User: An aspartate on a strand of the target, a lipocalin-like domain-containing protein, places a negative charge amid the small side chains of the site a nanobody faces.

Target sequence: MKKLFWLTITICFLGSCKKAIEKKKEDIVLDAMTNGQWYVHSFREGSKDITGDFAPYSFQFYRDGRVSALSEGSEDKGTWAADVDARTITSDFPNAADPVRKLNAAWKITDNSWDYVKAETTVQGIKNLLHLKKK

Starting nanobody: QVQLQESGGGLVQAGGSLRLSCVASGRNVSILTAVWFRQAPGKERKFVAAIIGSRTNYAESVKGRFTISRDNAKNTVHLQMNSLKPEDTAVYYCHSLISNLNEAYWGKGTQVTVSS

Folding the sequences together gives this model.
Amino acid sequence: MKKLFWLTITICFLGSCKKAIEKKKEDIVLDAMTNGQWYVHSFREGSKDITGDFAPYSFQFYRDGRVSALSEGSEDKGTWAADVDARTITSDFPNAADPVRKLNAAWKITDNSWDYVKAETTVQGIKNLLHLKKK
Amino acid sequence: QVQLQESGGGLVQAGGSLRLSCVASGRNVSILTAVWFRQAPGKERKFVAAIIGSRTNYAESVKGRFTISRDNAKNTVHLQMNSLKPEDTAVYYCHSLISNLNEAYWGKGTQVTVSS
């Protein structure tokens, strides 16, 4: 029994095992992001706090790579993808105006759990800090 | 200065094929995302296909006929359009988020005309 567990670990050294682990990590990220809706808890654009601009919005992520920015009576449609190895989430809302347009970036994840994500990006030399939480 | 340029449009008979390209030019740029839109005269710009990371998405009207792909070495995104229909006639625009700038750009568009 205990010796068989050791043999199982040894089998998982091939390139196929690496791909399986990466697939599981991706599925965990997809489960976390797509379960429930998110809101912007804080957004700093350089030294400027623009969190209030995001107050009307919630965000629904979908496993097929769609994301919706939802406000009363309106919807901005976008796309998103996670890159587990790079620890990034990229989003793009092609037709959105500000503030949703400010989410169009590759976001480097700096801290996360099942119910929050902290991320950063740089746009034209200005560092933006994003903190998403589940509703 | 970053620019996106579409190419590969033209006149084709129904049932034919075209391959569109969207090339990002500029110093030290690379494509993070690409979205193809199309706009028929007097109509709103409509989503066609997107590629972001390893994921692709298609409008239902083109699914199975169009294929989006990316060539990172050439900073190019392609839209392979097969089994073309007159309804596919439009100006096709590329929209892309560019790495290192995290800014989105639109191309000038390329005309696709499908005759019956």

Numbering is sequential along each chain, with no antibody scheme. How does this binder sit?

Expert: Every structure and outcome here is computed, with no experiment behind it. That aspartate, target D92, accepts hydrogen bonds from binder T33 in CDR1 and H95 in CDR3. The binder's framework F37 rests on target P94, while CDR2 and CDR3 reach patches on either side. Each trial is compared with the template, the best design so far.

User: Does N57Q strengthen the binder's hold on the target?

Expert: No, predicted binding gets weaker. Binder N57, in CDR2, hydrogen-bonds to the backbone of target D64 in a loop. With glutamine, the binder cannot be placed reliably. The extra methylene may push the amide past its partner.

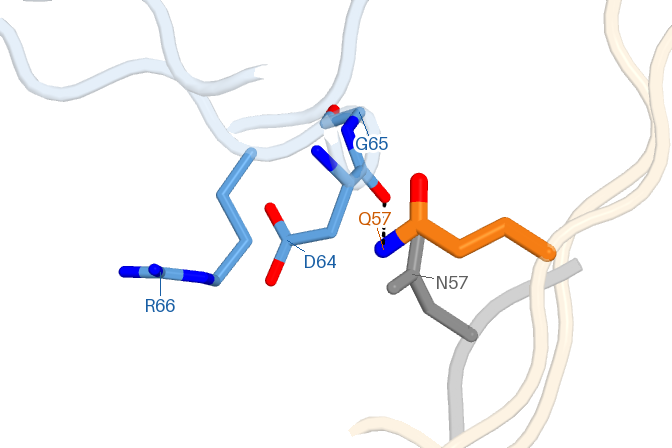
N57Q near target D64, G65 and R66, with the old side chain gray, the new one orange and target residues blue. Throughout, dashed lines are the polar contacts of just the one model drawn; a bond that most other predictions lack is treated as absent in the text.

User: What is the expected outcome of A50G?

Expert: Binding is likely impaired. Binder A50, in CDR2, only grazes target T79, yet the glycine variant has no dependable pose. So faint a contact explains little, though glycine might loosen the backbone supporting the loop.

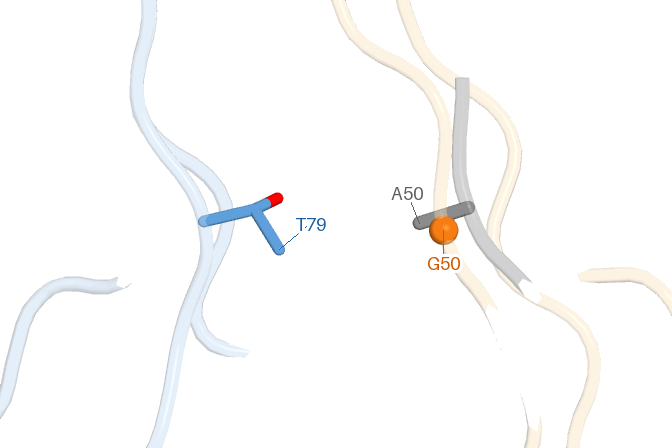
A50G beside target T79.

User: Might V35Y bind more poorly?

Expert: No, it is predicted to bind far better, and it becomes the template. Binder V35, in CDR1, hardly reaches target D92 and P94. Tyrosine hydrogen-bonds to the backbones of target T79 and D92 and to the T79 side chain, while lying against T79 and P94. Binder F37 also gains contact with target N95, and binder H95 and L97 with target D92. The ring probably fills a gap while delivering its hydroxyl to polar partners.

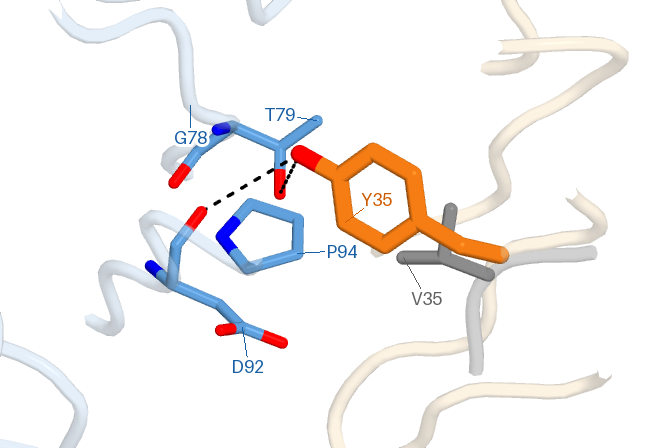
V35Y with target G78, T79, D92 and P94.

User: Does Y35R tighten binding?

Expert: No, modelled binding gets far weaker. The tyrosine's bonds to target T79 and D92 give way to an uncertain pose. Arginine might seem a natural partner for aspartate, but its flexible chain apparently cannot reproduce the fit of a rigid ring tipped with a hydroxyl.

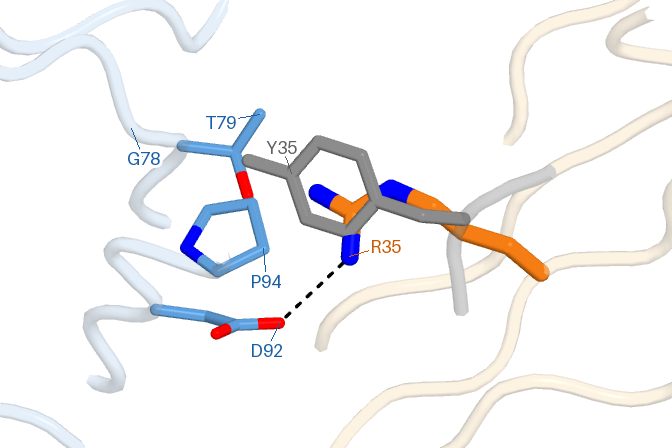
Y35R with target G78, T79, D92 and P94.

User: How is Y35F expected to compare with the template?

Expert: Binding is predicted to be greatly impaired, and no trustworthy pose emerges. Phenylalanine keeps the ring but lacks the hydroxyl that bonds to target T79 and D92. This suggests that aromatic bulk is insufficient here without those hydrogen bonds.

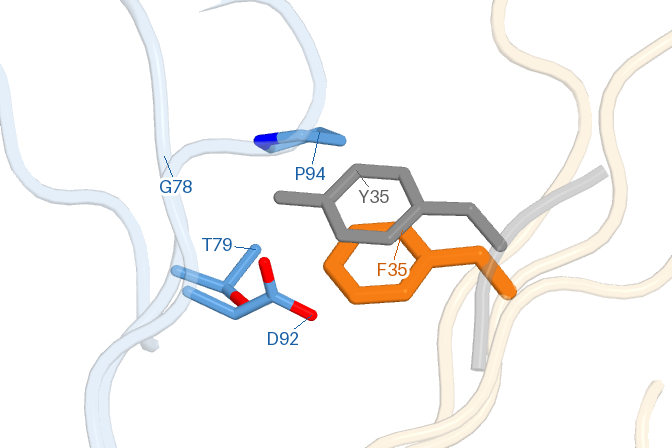
Y35F with target G78, T79, D92 and P94.

User: Might T33R weaken binding?

Expert: Yes, much poorer binding is expected. Binder T33 sits against target D92 and hydrogen-bonds to it, whereas the arginine variant finds no convincing placement. There is probably too little room for so long a side chain, despite its complementary charge.

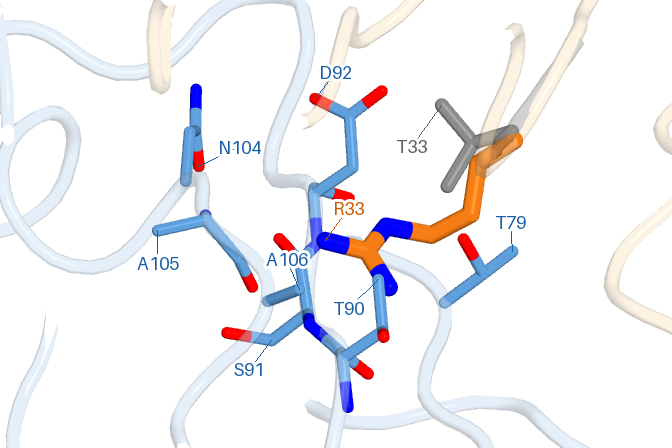
T33R laid onto the earlier design's pose, near target T79, T90, D92 and A105.

User: Does Y35R/L97R strengthen the hold?

Expert: No, computed binding gets weaker. Both arginines form salt bridges with target D92, but the tyrosine's bonds are gone. In CDR3, binder L97 lay against target D92, N104 and A105; R97 keeps the N104 contact and hydrogen-bonds to the P94 backbone. The binder shifts, bringing its L32 onto target A105 and pulling its F37 off target P94 and N95. The setback is smaller than with Y35R alone, so L97R may partly compensate.

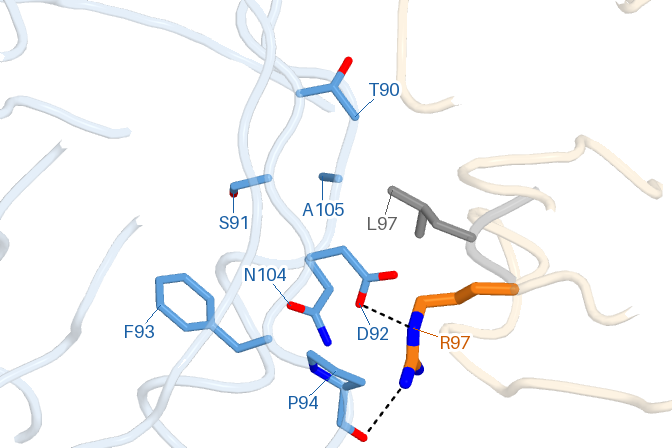
L97R among target D92, P94, N104 and A105.

User: Give the expected outcome of N102F.

Expert: Predicted binding is severely impaired. Binder N102, in CDR3, touches target A105 and hydrogen-bonds to T121 and the backbones of A106 and T122. With phenylalanine, the pose is unresolved. The small amide seems to tie the loop to these strands in a way a bulky nonpolar ring cannot.

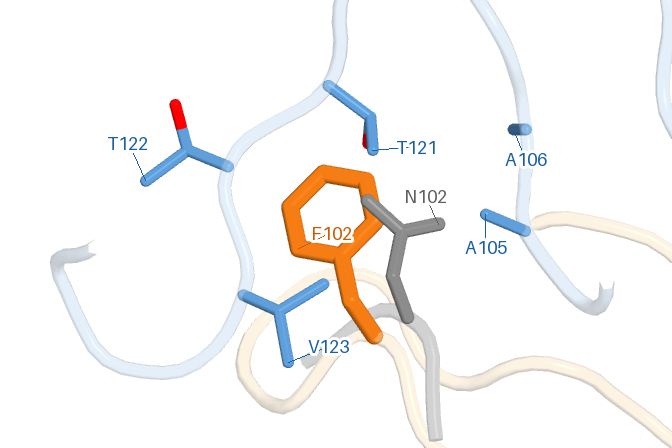
N102F with target A105, A106, T121, T122 and V123.

User: Could T33V be a poorer binder?

Expert: Yes, poorer binding is expected. Valine is about the size of threonine and still touches target D92, but cannot hydrogen-bond to it. Binder Y35 gains contact with that aspartate, while binder H95 loses it. Setting a methyl group beside the carboxylate in place of a hydroxyl is the likely cost.

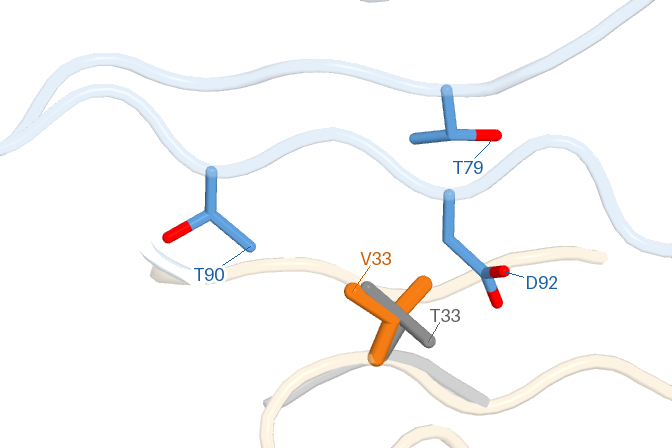
T33V with target T79, T90 and D92.

User: Does L101D improve the binder's grip?

Expert: Yes, it strengthens predicted binding and joins V35Y in the template. Binder L101, in CDR3, skims target T122 and V123, and aspartate just as lightly skims V123 and Q124. Elsewhere, binder Y35 settles against target D92. The local contacts do not explain the gain, though a polar residue may suit this peripheral spot.

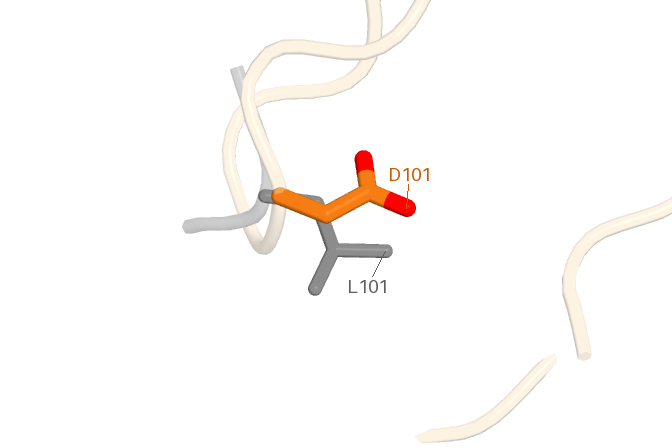
L101D, with no target residue close enough to be drawn.

User: What is expected of D101T?

Expert: Binding is likely comparable to the template, which keeps D101. Threonine gives up the faint contacts with target V123 and Q124, and binder L97 slips off target D92. A negative charge therefore seems unnecessary at binder position 101.

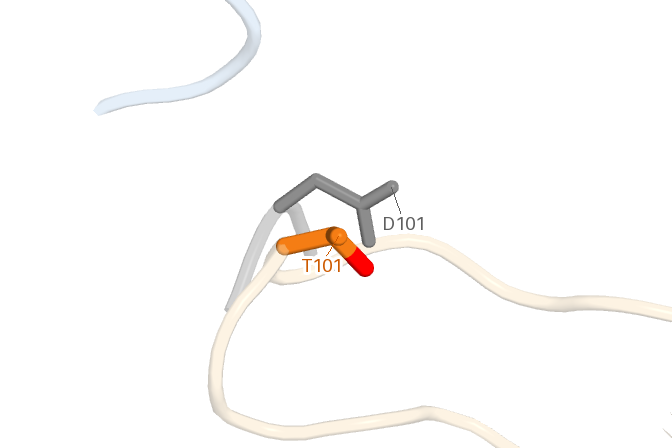
D101T, with no target residue near enough to appear.

User: Might T33S bind less well?

Expert: No, it is expected to bind better, and the substitution is carried forward. Like threonine, serine touches target D92 and hydrogen-bonds to it, while binder H95 loses its contact there. The contacts leave the gain unexplained, but shedding the methyl may let the hydroxyl sit more comfortably. That would fit the poorer results for valine and arginine.

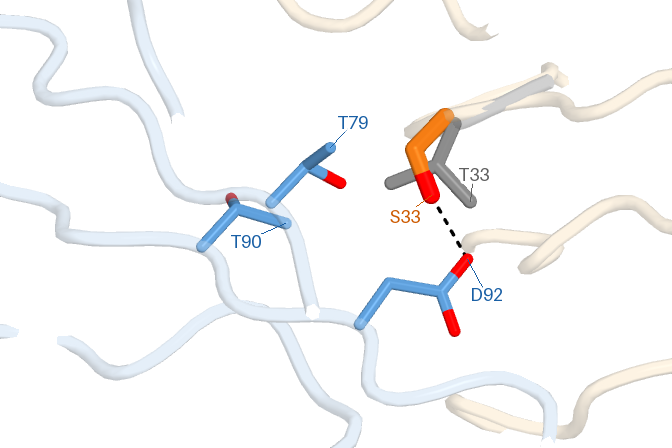
T33S with target T79, T90 and D92.

User: Does Y35V/E103L strengthen binding?

Expert: No, predicted binding gets far weaker. Valine at binder position 35 retains only the contact with target P94, losing the bonds to T79 and D92. In CDR3, binder L103 still leans on target Q124 but lacks the glutamate's hydrogen bond. The earlier V35Y trial points to tyrosine loss as the main cause, although E103L is not tested alone.

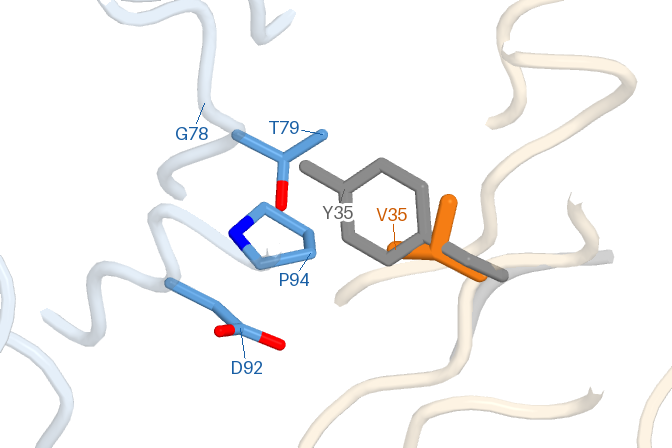
Y35V with target G78, T79, D92 and P94.

User: Report the expected outcome of H95Y/E103V.

Expert: Predicted binding improves, and both substitutions enter the template. Binder H95 by now only rests on target P94; tyrosine keeps that contact and also presses against target D92 and hydrogen-bonds to it. Binder V103 touches target Q124 without the glutamate's hydrogen bond, while binder D101 gains a backbone-to-backbone bond with Q124. Contacts from binder N57 to target R66 and binder W106 to target P94 disappear. Better engagement of the aspartate is a plausible reason, but neither substitution can be credited separately.

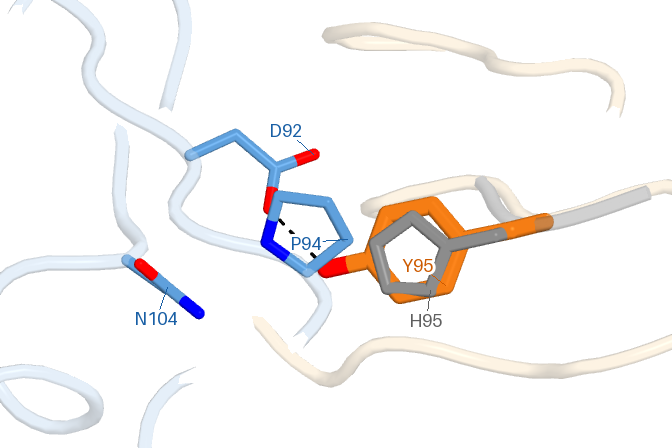
H95Y with target D92, P94 and N104.

User: Might L32I/Y95V bind more poorly?

Expert: Yes, far poorer binding is expected. In the template, binder L32 in CDR1 lies against target A106, and binder Y95 engages target D92 and P94. The variant has no reliable pose. Valine lacks tyrosine's reach and hydroxyl, and isoleucine's branching could disturb CDR1, so either or both may be responsible.

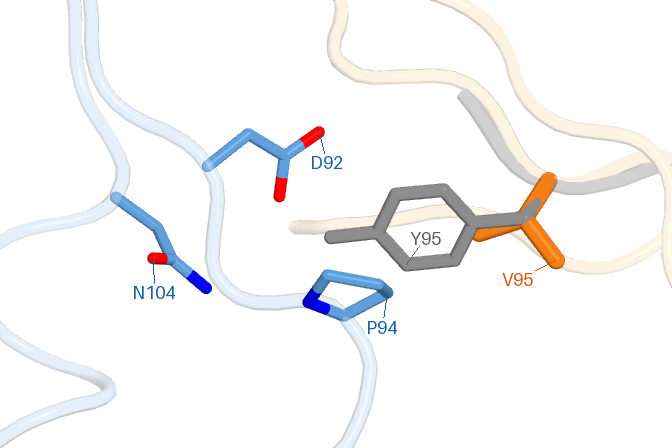
Y95V laid onto the earlier design's pose, near target D92, P94 and N104.

User: Which design comes out best overall?

Expert: The one carrying T33S/V35Y/H95Y/L101D/E103V. It is predicted to bind far better than the start, with a confidently modelled interface.

Final sequence: QVQLQESGGGLVQAGGSLRLSCVASGRNVSILSAYWFRQAPGKERKFVAAIIGSRTNYAESVKGRFTISRDNAKNTVHLQMNSLKPEDTAVYYCYSLISNDNVAYWGKGTQVTVSS

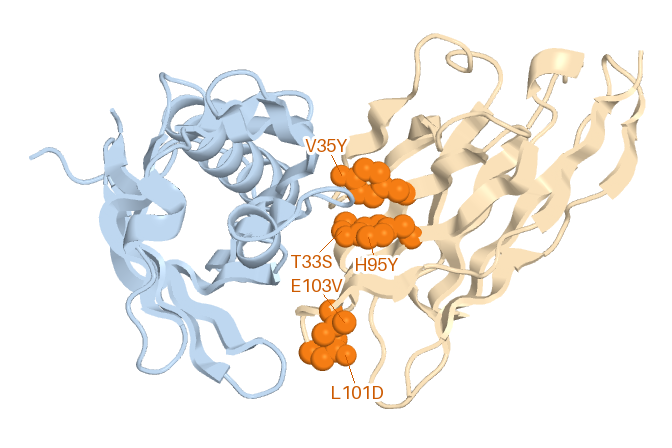
The whole final complex, with the target pale blue, the binder pale orange and side chains that differ from the start as orange spheres.

User: What does this target want from a binder?

Expert: The predictions favor neutral hydroxyl groups around target D92, each on a side chain of suitable reach. Binder position 35 prefers tyrosine, which bonds to target T79 and the D92 backbone while covering P94. Binder position 33 prefers a small hydrogen-bond donor, serine over threonine. Tyrosine also fits binder position 95, though its gain comes paired with V103.

Farther out, the favored design keeps the short amides of binder N57 and N102 for bonding to target backbone, retains binder A50, and accepts aspartate or threonine at 101. Binder F37 on target P94, binder I52 on target W80 and its neighbors, and the salt bridge from binder R55 to target E26 also support the modelled interface, but those binder residues are never varied.

The predictions argue against arginine at binder positions 33 or 35, however inviting the nearby charge, and against removing either hydroxyl there. They also disfavor glycine at 50, a longer amide at 57 and a nonpolar ring at 102.